Antibody substitutions against pyridoxamine 5'-phosphate oxidase

One aspartate on a strand of Actinoallomurus pyridoxamine 5'-phosphate oxidase meets both chains of our starting antibody Fv, pairing with a VH lysine and a VL arginine. The rest of the site spans helix, strands and loops. All structures and binding effects here are predicted by computation, and none is measured in a laboratory.

The target sequence is: MSSTADGGGGLGRRQCLTLLATVPIGRIVHTDRALPAVTPVTFVLDGDVVTVHAEPTLGAAIGGSIVAFQADDVDPRTMTGWSVTVIGRALFTGGPIPRPCSGPPGRPPALRIPVQHTSGMRLGPR

The starting design is: VH: QVQLVQSGAEVKKPGASVKVSCKGSGYTFTDYVVHWVRQAPGQRLEWIGEIIAAFDIKKYNQKFKGRVTLTVDISASTAYMELSSLRSEDTAVYYCARWDAVGKDKESGIWGQGTLVTVSS VL: DVVMTQSPLSLPVTPGEPASISCRSSQSFLTGGRPIVVNWYLQKPGQSPQLLIYGNSYRASGVPDRFSGSGSGTDFTLKISRVEAEDVGVYYCMQVANRQKTFGQGTKVEIK

The two are predicted to dock like this:
Amino acid sequence: MSSTADGGGGLGRRQCLTLLATVPIGRIVHTDRALPAVTPVTFVLDGDVVTVHAEPTLGAAIGGSIVAFQADDVDPRTMTGWSVTVIGRALFTGGPIPRPCSGPPGRPPALRIPVQHTSGMRLGPR
Amino acid sequence: QVQLVQSGAEVKKPGASVKVSCKGSGYTFTDYVVHWVRQAPGQRLEWIGEIIAAFDIKKYNQKFKGRVTLTVDISASTAYMELSSLRSEDTAVYYCARWDAVGKDKESGIWGQGTLVTVSS
Amino acid sequence: DVVMTQSPLSLPVTPGEPASISCRSSQSFLTGGRPIVVNWYLQKPGQSPQLLIYGNSYRASGVPDRFSGSGSGTDFTLKISRVEAEDVGVYYCMQVANRQKTFGQGTKVEIK
Repeated sequence: MSSTADGGGGLGRRQCLTLLATVPIGRIVHTDRALPAVTPVTFVLDGDVVTVHAEPTLGAAIGGSIVAFQADDVDPRTMTGWSVTVIGRALFTGGPIPRPCSGPPGRPPALRIPVQHTSGMRLGPR
Repeated sequence: QVQLVQSGAEVKKPGASVKVSCKGSGYTFTDYVVHWVRQAPGQRLEWIGEIIAAFDIKKYNQKFKGRVTLTVDISASTAYMELSSLRSEDTAVYYCARWDAVGKDKESGIWGQGTLVTVSS
Repeated sequence: DVVMTQSPLSLPVTPGEPASISCRSSQSFLTGGRPIVVNWYLQKPGQSPQLLIYGNSYRASGVPDRFSGSGSGTDFTLKISRVEAEDVGVYYCMQVANRQKTFGQGTKVEIK
């Protein structure tokens, strides 16, 4: 598998995006005060952009940074499944302060990670 | 226009099998997961399983594993659900649904029209 | 297995008034520490189900903004800010984070 913009690990970019779109939960891997941090998040895939409903503090902490985002689906009985990691520069959009759901309509704040690099693999003996 | 069109109603005897088809059109079939859901008369919706067409990756509700087989024919853009060893309690409307997408239309769930399967002696 | 319990099971409403439907999971986390994630569906009389809310709080395309979803942990809520006559039907929550996806019992919304 090519390791260019699509990454390595046996799966191409389109395969990675197809798999990524099938689960609702992943993890942002980022840096917090020079240490690695892993933040579980609910996400959607909008085209090739990972979109996370983010609390403003998370958005402020990692907006502008290069992050990894990882999702997987593994059957623990057989240890088969897949893992996909994407890398991109996180962008915090939608305004400086989120509004309550009952307030005037507006675009909710989101942490967006355009997929710049993919790395994916099938897991297990098959 | 995005559509899921299912095969017609079926009447089966206990112990038989049924195979319901779900043909997708208006979208790239291999970009999506097809879910199968049923609803017995007067009962809640019940998830049967799902198949990721591009990878032939399947998940089954454990309640049905052993009796349900999910398959796809990519060239025909068609998903199939086969349920074997039918019982009267398998009488239900069976739905296919397109879930999760690469692209803008994944936020709107698209469901087939439903297929009534009646199991009676 | 995760059991999803809806309340109420029957909800008579007056058009123009708010409505709220609760969905509670039997577990706060799934295997591997994954949080519960809920979708909401509406099945209008004689129709296939339609997605309203996914990922706890994201509105599906074409769904009016009077519908909103919220919740985390074990407690999830669908709200309709002002019920309209077209909103009648059975509302289902569905746990979607587990490999075993499960529906609640349904809440029948009908006009008083």

Numbering runs sequentially along each chain. Binder residues carry VH or VL, and all others belong to the target. Each variant is made from, and compared with, the current lead, initially the starting design.

What happens with VL A97G, where the CDR-L3 alanine grazes the target's P24 and I25? Predicted binding is essentially unchanged, and alanine stays. Glycine makes no steady contact, so the methyl group seems to contribute little here.

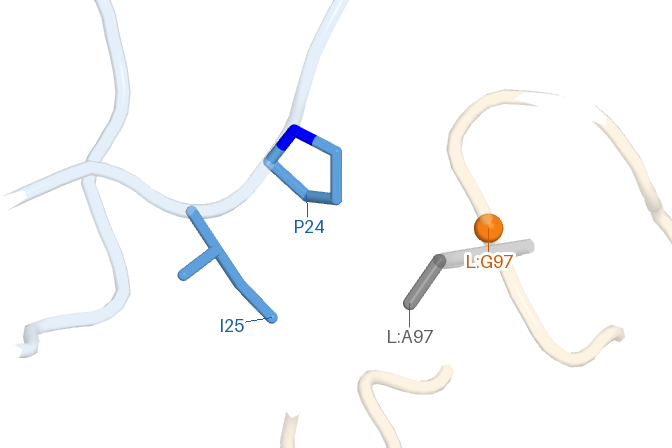
VL A97G is shown with the old side chain gray, the new residue orange, and target P24 and I25 blue. Here and below, any dashes link polar atoms that lie close in one sampled model; some don't hold up in repeat predictions, and the text doesn't count them.

Framework residue VL Y54 rests against V44, so how does VL Y54W fare? Predicted affinity falls sharply. The complex cannot be modelled reliably, leaving us only the guess that the broad, rigid indole fits badly.

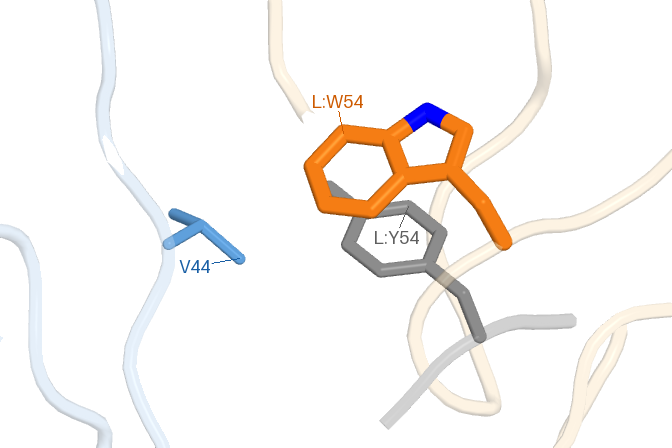
VL Y54W is shown beside target V44.

And VL A97W, which puts a double ring where alanine brushes P24 and I25? This variant underperforms in silico. Its placement is uncertain, though crowding is a plausible cause.

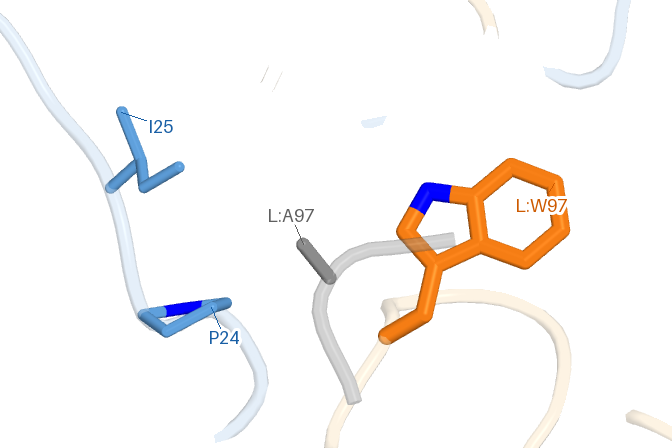
VL A97W is shown beside target P24 and I25.

In CDR-L3, VL R99 forms a salt bridge with D73 and lies against D75. What does VL R99K do? Predicted binding is greatly reduced, and no dependable arrangement emerges. Since the charge is conserved, these aspartates may need arginine's reach and its flat, hydrogen-bonding guanidinium group.

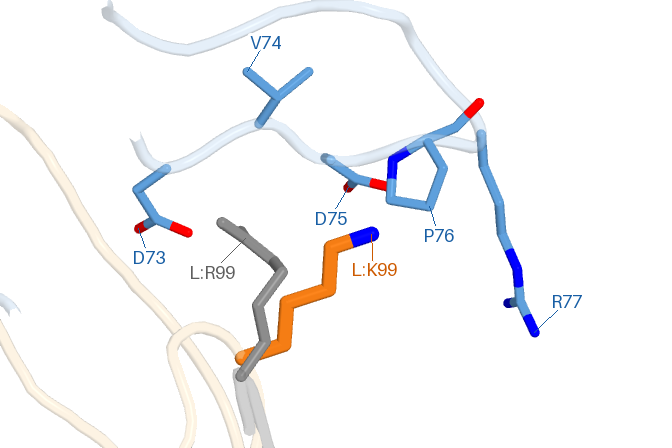
VL R99K is laid onto the earlier design's pose, near target D73 and D75.

What about VH F55Y, adding a hydroxyl to the CDR-H2 ring that meets helix residues Q15, T18 and L19? Predicted affinity is much lower. There is no trustworthy structure to inspect, but the lengthened ring may clash or bury an unpaired polar group.

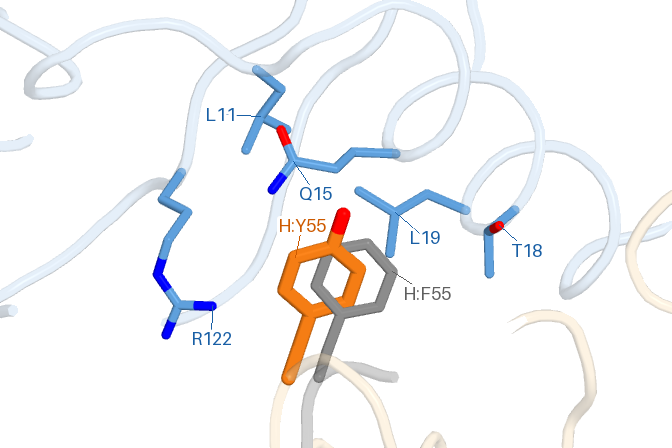
VH F55Y is shown with target Q15, T18 and L19.

Nearby, VH I57 leans on R122. How does VH I57W compare? It is about level by the score and is not kept. The binder shifts, and tryptophan reaches D73, D75, T80, G81 and W82, while VH F55 trades Q15 and T18 for L11, W82 and R122. Touching more of the target need not improve predicted binding.

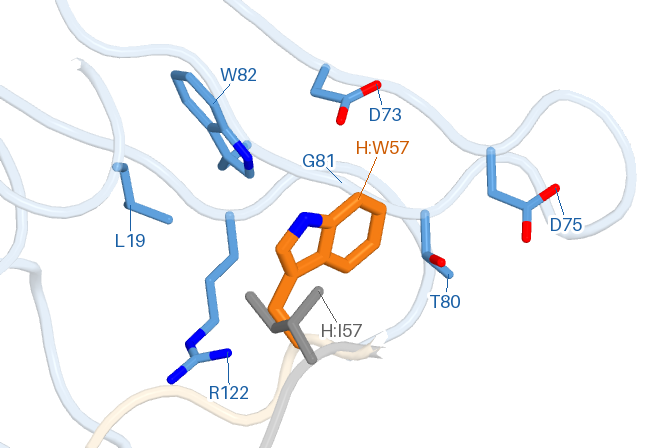
VH I57W is shown with target D73, D75, W82 and R122.

What if VH F55T removes the ring from Q15, T18 and L19? Predicted affinity holds about steady, and phenylalanine stays. Threonine's backbone hydrogen-bonds to R122, VH I52 reaches L19, and VH I57 meets W82, which together may compensate for the ring.

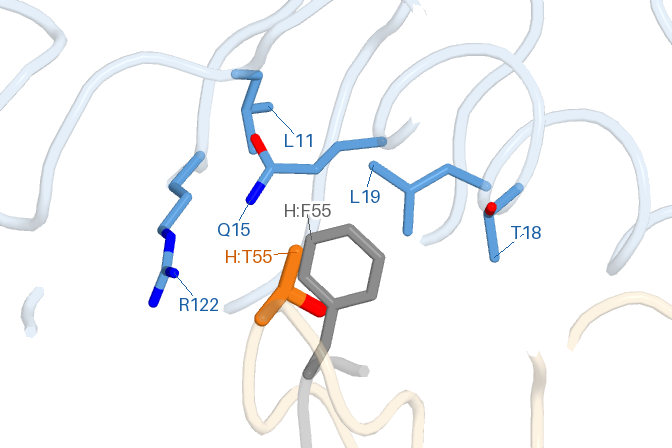
VH F55T is shown with target Q15, T18, L19 and R122.

In CDR-H1, VH V33 presses against T22 of the helix. What follows from VH V33S? Predicted affinity rises greatly, making this the current lead. Serine only skims T22, and VH F55 gains contact with R122. A smaller, polar side chain may let the helix settle more comfortably, though the contacts hardly explain so large a gain.

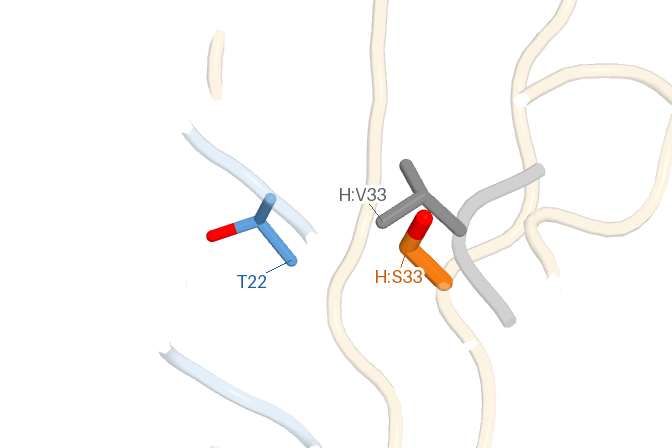
VH V33S is shown beside target T22.

How does VL Y54R do, exchanging the ring against V44 for a long, charged chain? It outperforms the current lead in silico and is carried forward with VH V33S. In a shifted pose, arginine keeps the V44 contact and hydrogen-bonds to the L45 backbone. In CDR-H3, VH V102 meets L17, and VH G103 forms a backbone-to-backbone hydrogen bond with G47. Slender, flexible arginine may fit where tryptophan cannot, while offering donors to backbone carbonyls.

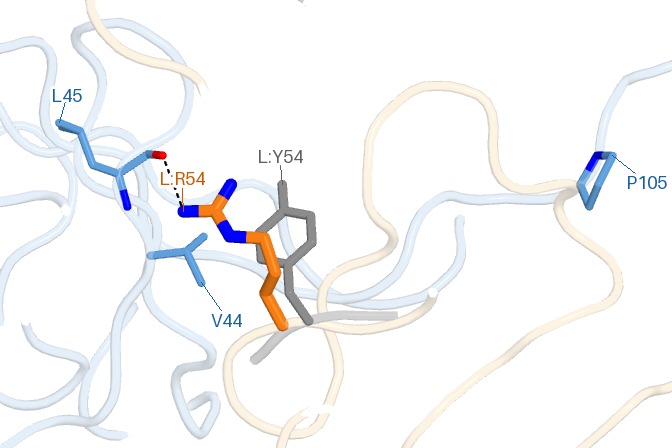
VL Y54R is shown with target V44, L45 and P105.

VH K59 in CDR-H2 supplies the other salt bridge to D73. What comes of VH K59H? It is far inferior by the score. The binder sits differently, with histidine against T22. Shorter and mostly neutral, histidine probably cannot sustain the bridge that helps orient VH.

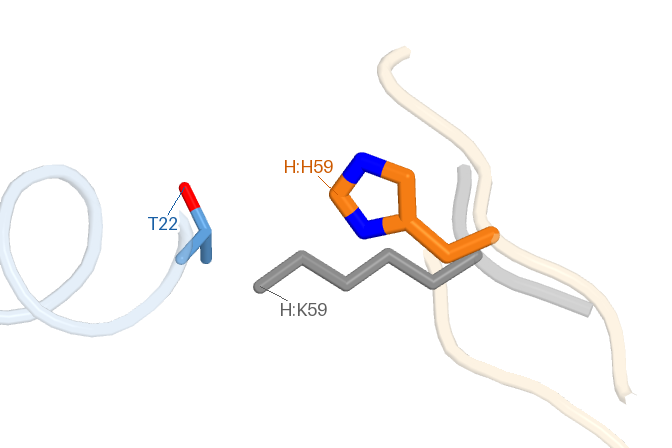
VH K59H is shown near target T22, with the old binder laid onto the new pose.

What does VH T28R do in CDR-H1, where threonine lightly contacts R14? Predicted binding is about the same, so threonine remains. Arginine lies against R14, and repulsion between their charges may cancel the added contact.

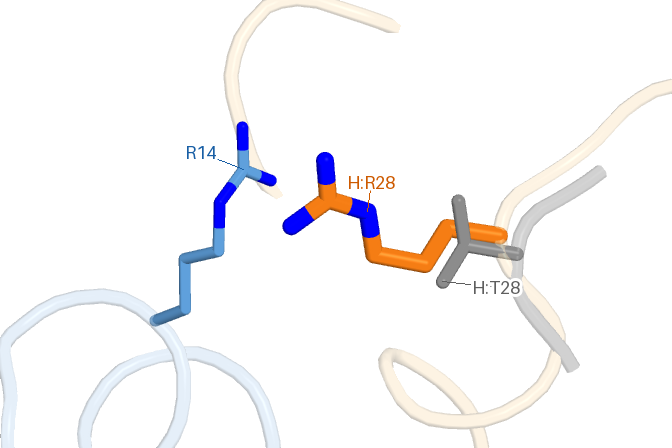
VH T28R is shown beside target R14.

With alanine still grazing P24 and I25, how does VL A97G fare in the current lead? Predicted binding is improved, and the substitution is kept. Glycine brushes only P24. VL R54 exchanges its hydrogen bond to the L45 backbone for one to the A21 backbone, and VL Y58 gains hydrogen bonds to the backbone and side chain of T42. Meanwhile VL R34 leaves I25 and VL V37 leaves T42. Losing the methyl may let the already shifted VL settle further, so a substitution that is neutral in one setting can help in another.

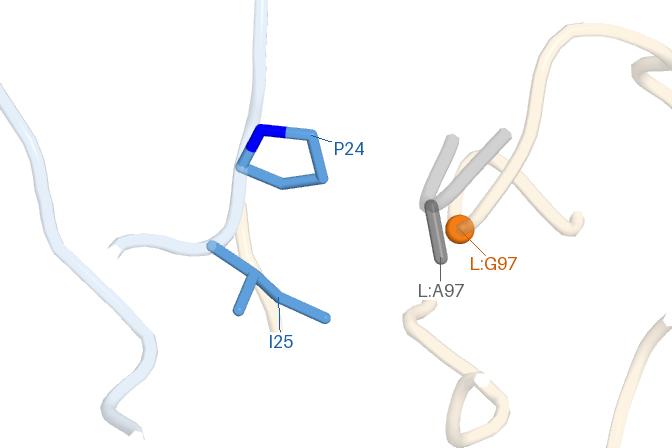
VL A97G is shown beside target P24 and I25.

VH F55 now touches Q15, L19 and R122. What does VH F55T do in this setting? Predicted affinity is lower. Threonine keeps L19 and hydrogen-bonds through its backbone to R122, while VH I52 gains L19 and VH I57 moves from R122 to W82. These adjustments apparently no longer make up for the ring.

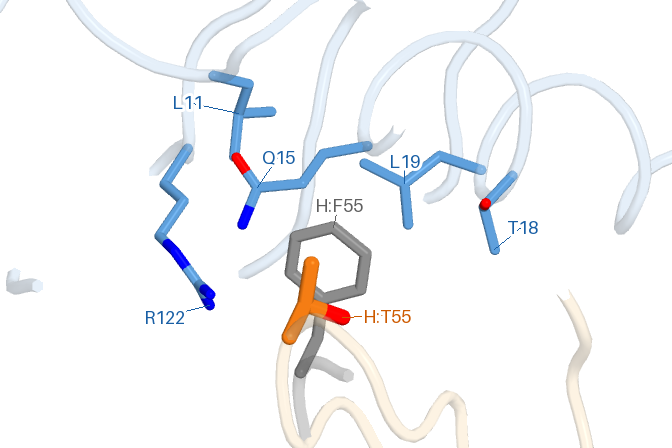
VH F55T is shown with target Q15, L19 and R122.

And VH F55L, replacing that same ring against Q15, L19 and R122? Predicted binding is effectively unchanged, and phenylalanine is retained. Leucine touches L19 and its backbone bonds to R122, which VH I57 releases. Its contacts resemble threonine's, so its greater hydrophobic bulk may explain the difference.

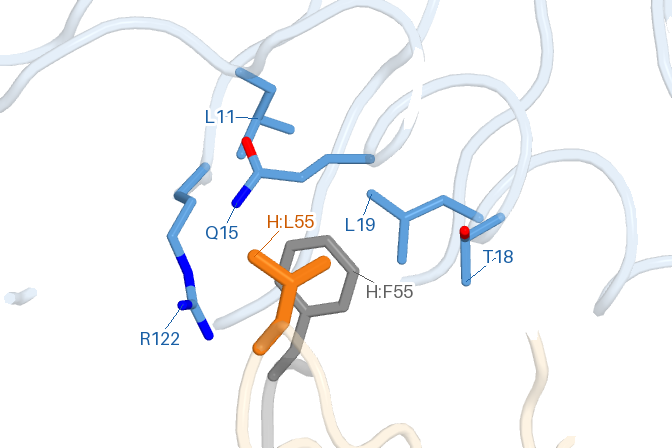
VH F55L is shown with target Q15, L19 and R122.

In CDR-H3, VH A101 is just within reach of A21 and L45. What does VH A101V change? The variant roughly ties in silico and is set aside. Valine's contacts are equally faint, suggesting that it fills no pocket.

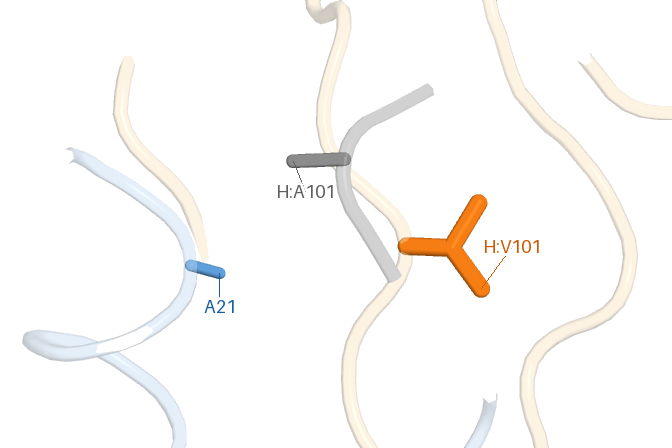
VH A101V is shown beside target A21.

What about VH T30I, where the CDR-H1 threonine skims T18? Predicted affinity hardly moves, and the current lead stands. Isoleucine also only skims T18. VH I57 loses R122 while framework VH K65 escapes the like charge of R77, changes that may offset each other.

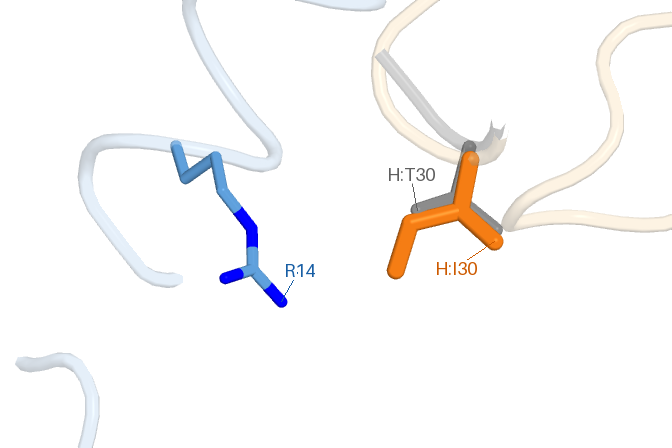
VH T30I is shown with target R14.

The best design overall is VH V33S + VL Y54R + VL A97G, with a confidently modelled interface and predicted affinity far higher than at the start.

Its sequence is: VH: QVQLVQSGAEVKKPGASVKVSCKGSGYTFTDYSVHWVRQAPGQRLEWIGEIIAAFDIKKYNQKFKGRVTLTVDISASTAYMELSSLRSEDTAVYYCARWDAVGKDKESGIWGQGTLVTVSS VL: DVVMTQSPLSLPVTPGEPASISCRSSQSFLTGGRPIVVNWYLQKPGQSPQLLIRGNSYRASGVPDRFSGSGSGTDFTLKISRVEAEDVGVYYCMQVGNRQKTFGQGTKVEIK

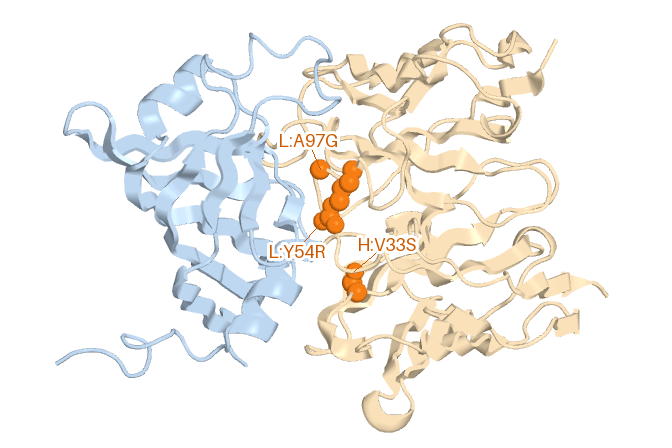
The whole complex shows the target pale blue and the binder pale orange, with VH V33S + VL Y54R + VL A97G as orange spheres.

So what does this target want? The predictions favor lysine at VH 59 facing D73, and arginine at VL 99 facing D73 and D75. Along the helix, they favor a small serine at VH 33 and hydrophobic phenylalanine or leucine at VH 55. Beside V44 they favor arginine at VL 54, and glycine at VL 97 helps once VH S33 and VL R54 are present. The modelled interface also rests on positions not varied here: VH D31 pairs with R14, VL P35 and VL V37 cover the P24 and I25 patch, and VL Y58 spreads across T42 to V44 and T51 to H53.

The predictions argue against tryptophan at VL 54 or VL 97, lysine at VL 99, histidine at VH 59, and tyrosine at VH 55, where threonine also carries a cost in the best design. They give no reason to add bulk at VH 28, VH 30, VH 57 or VH 101.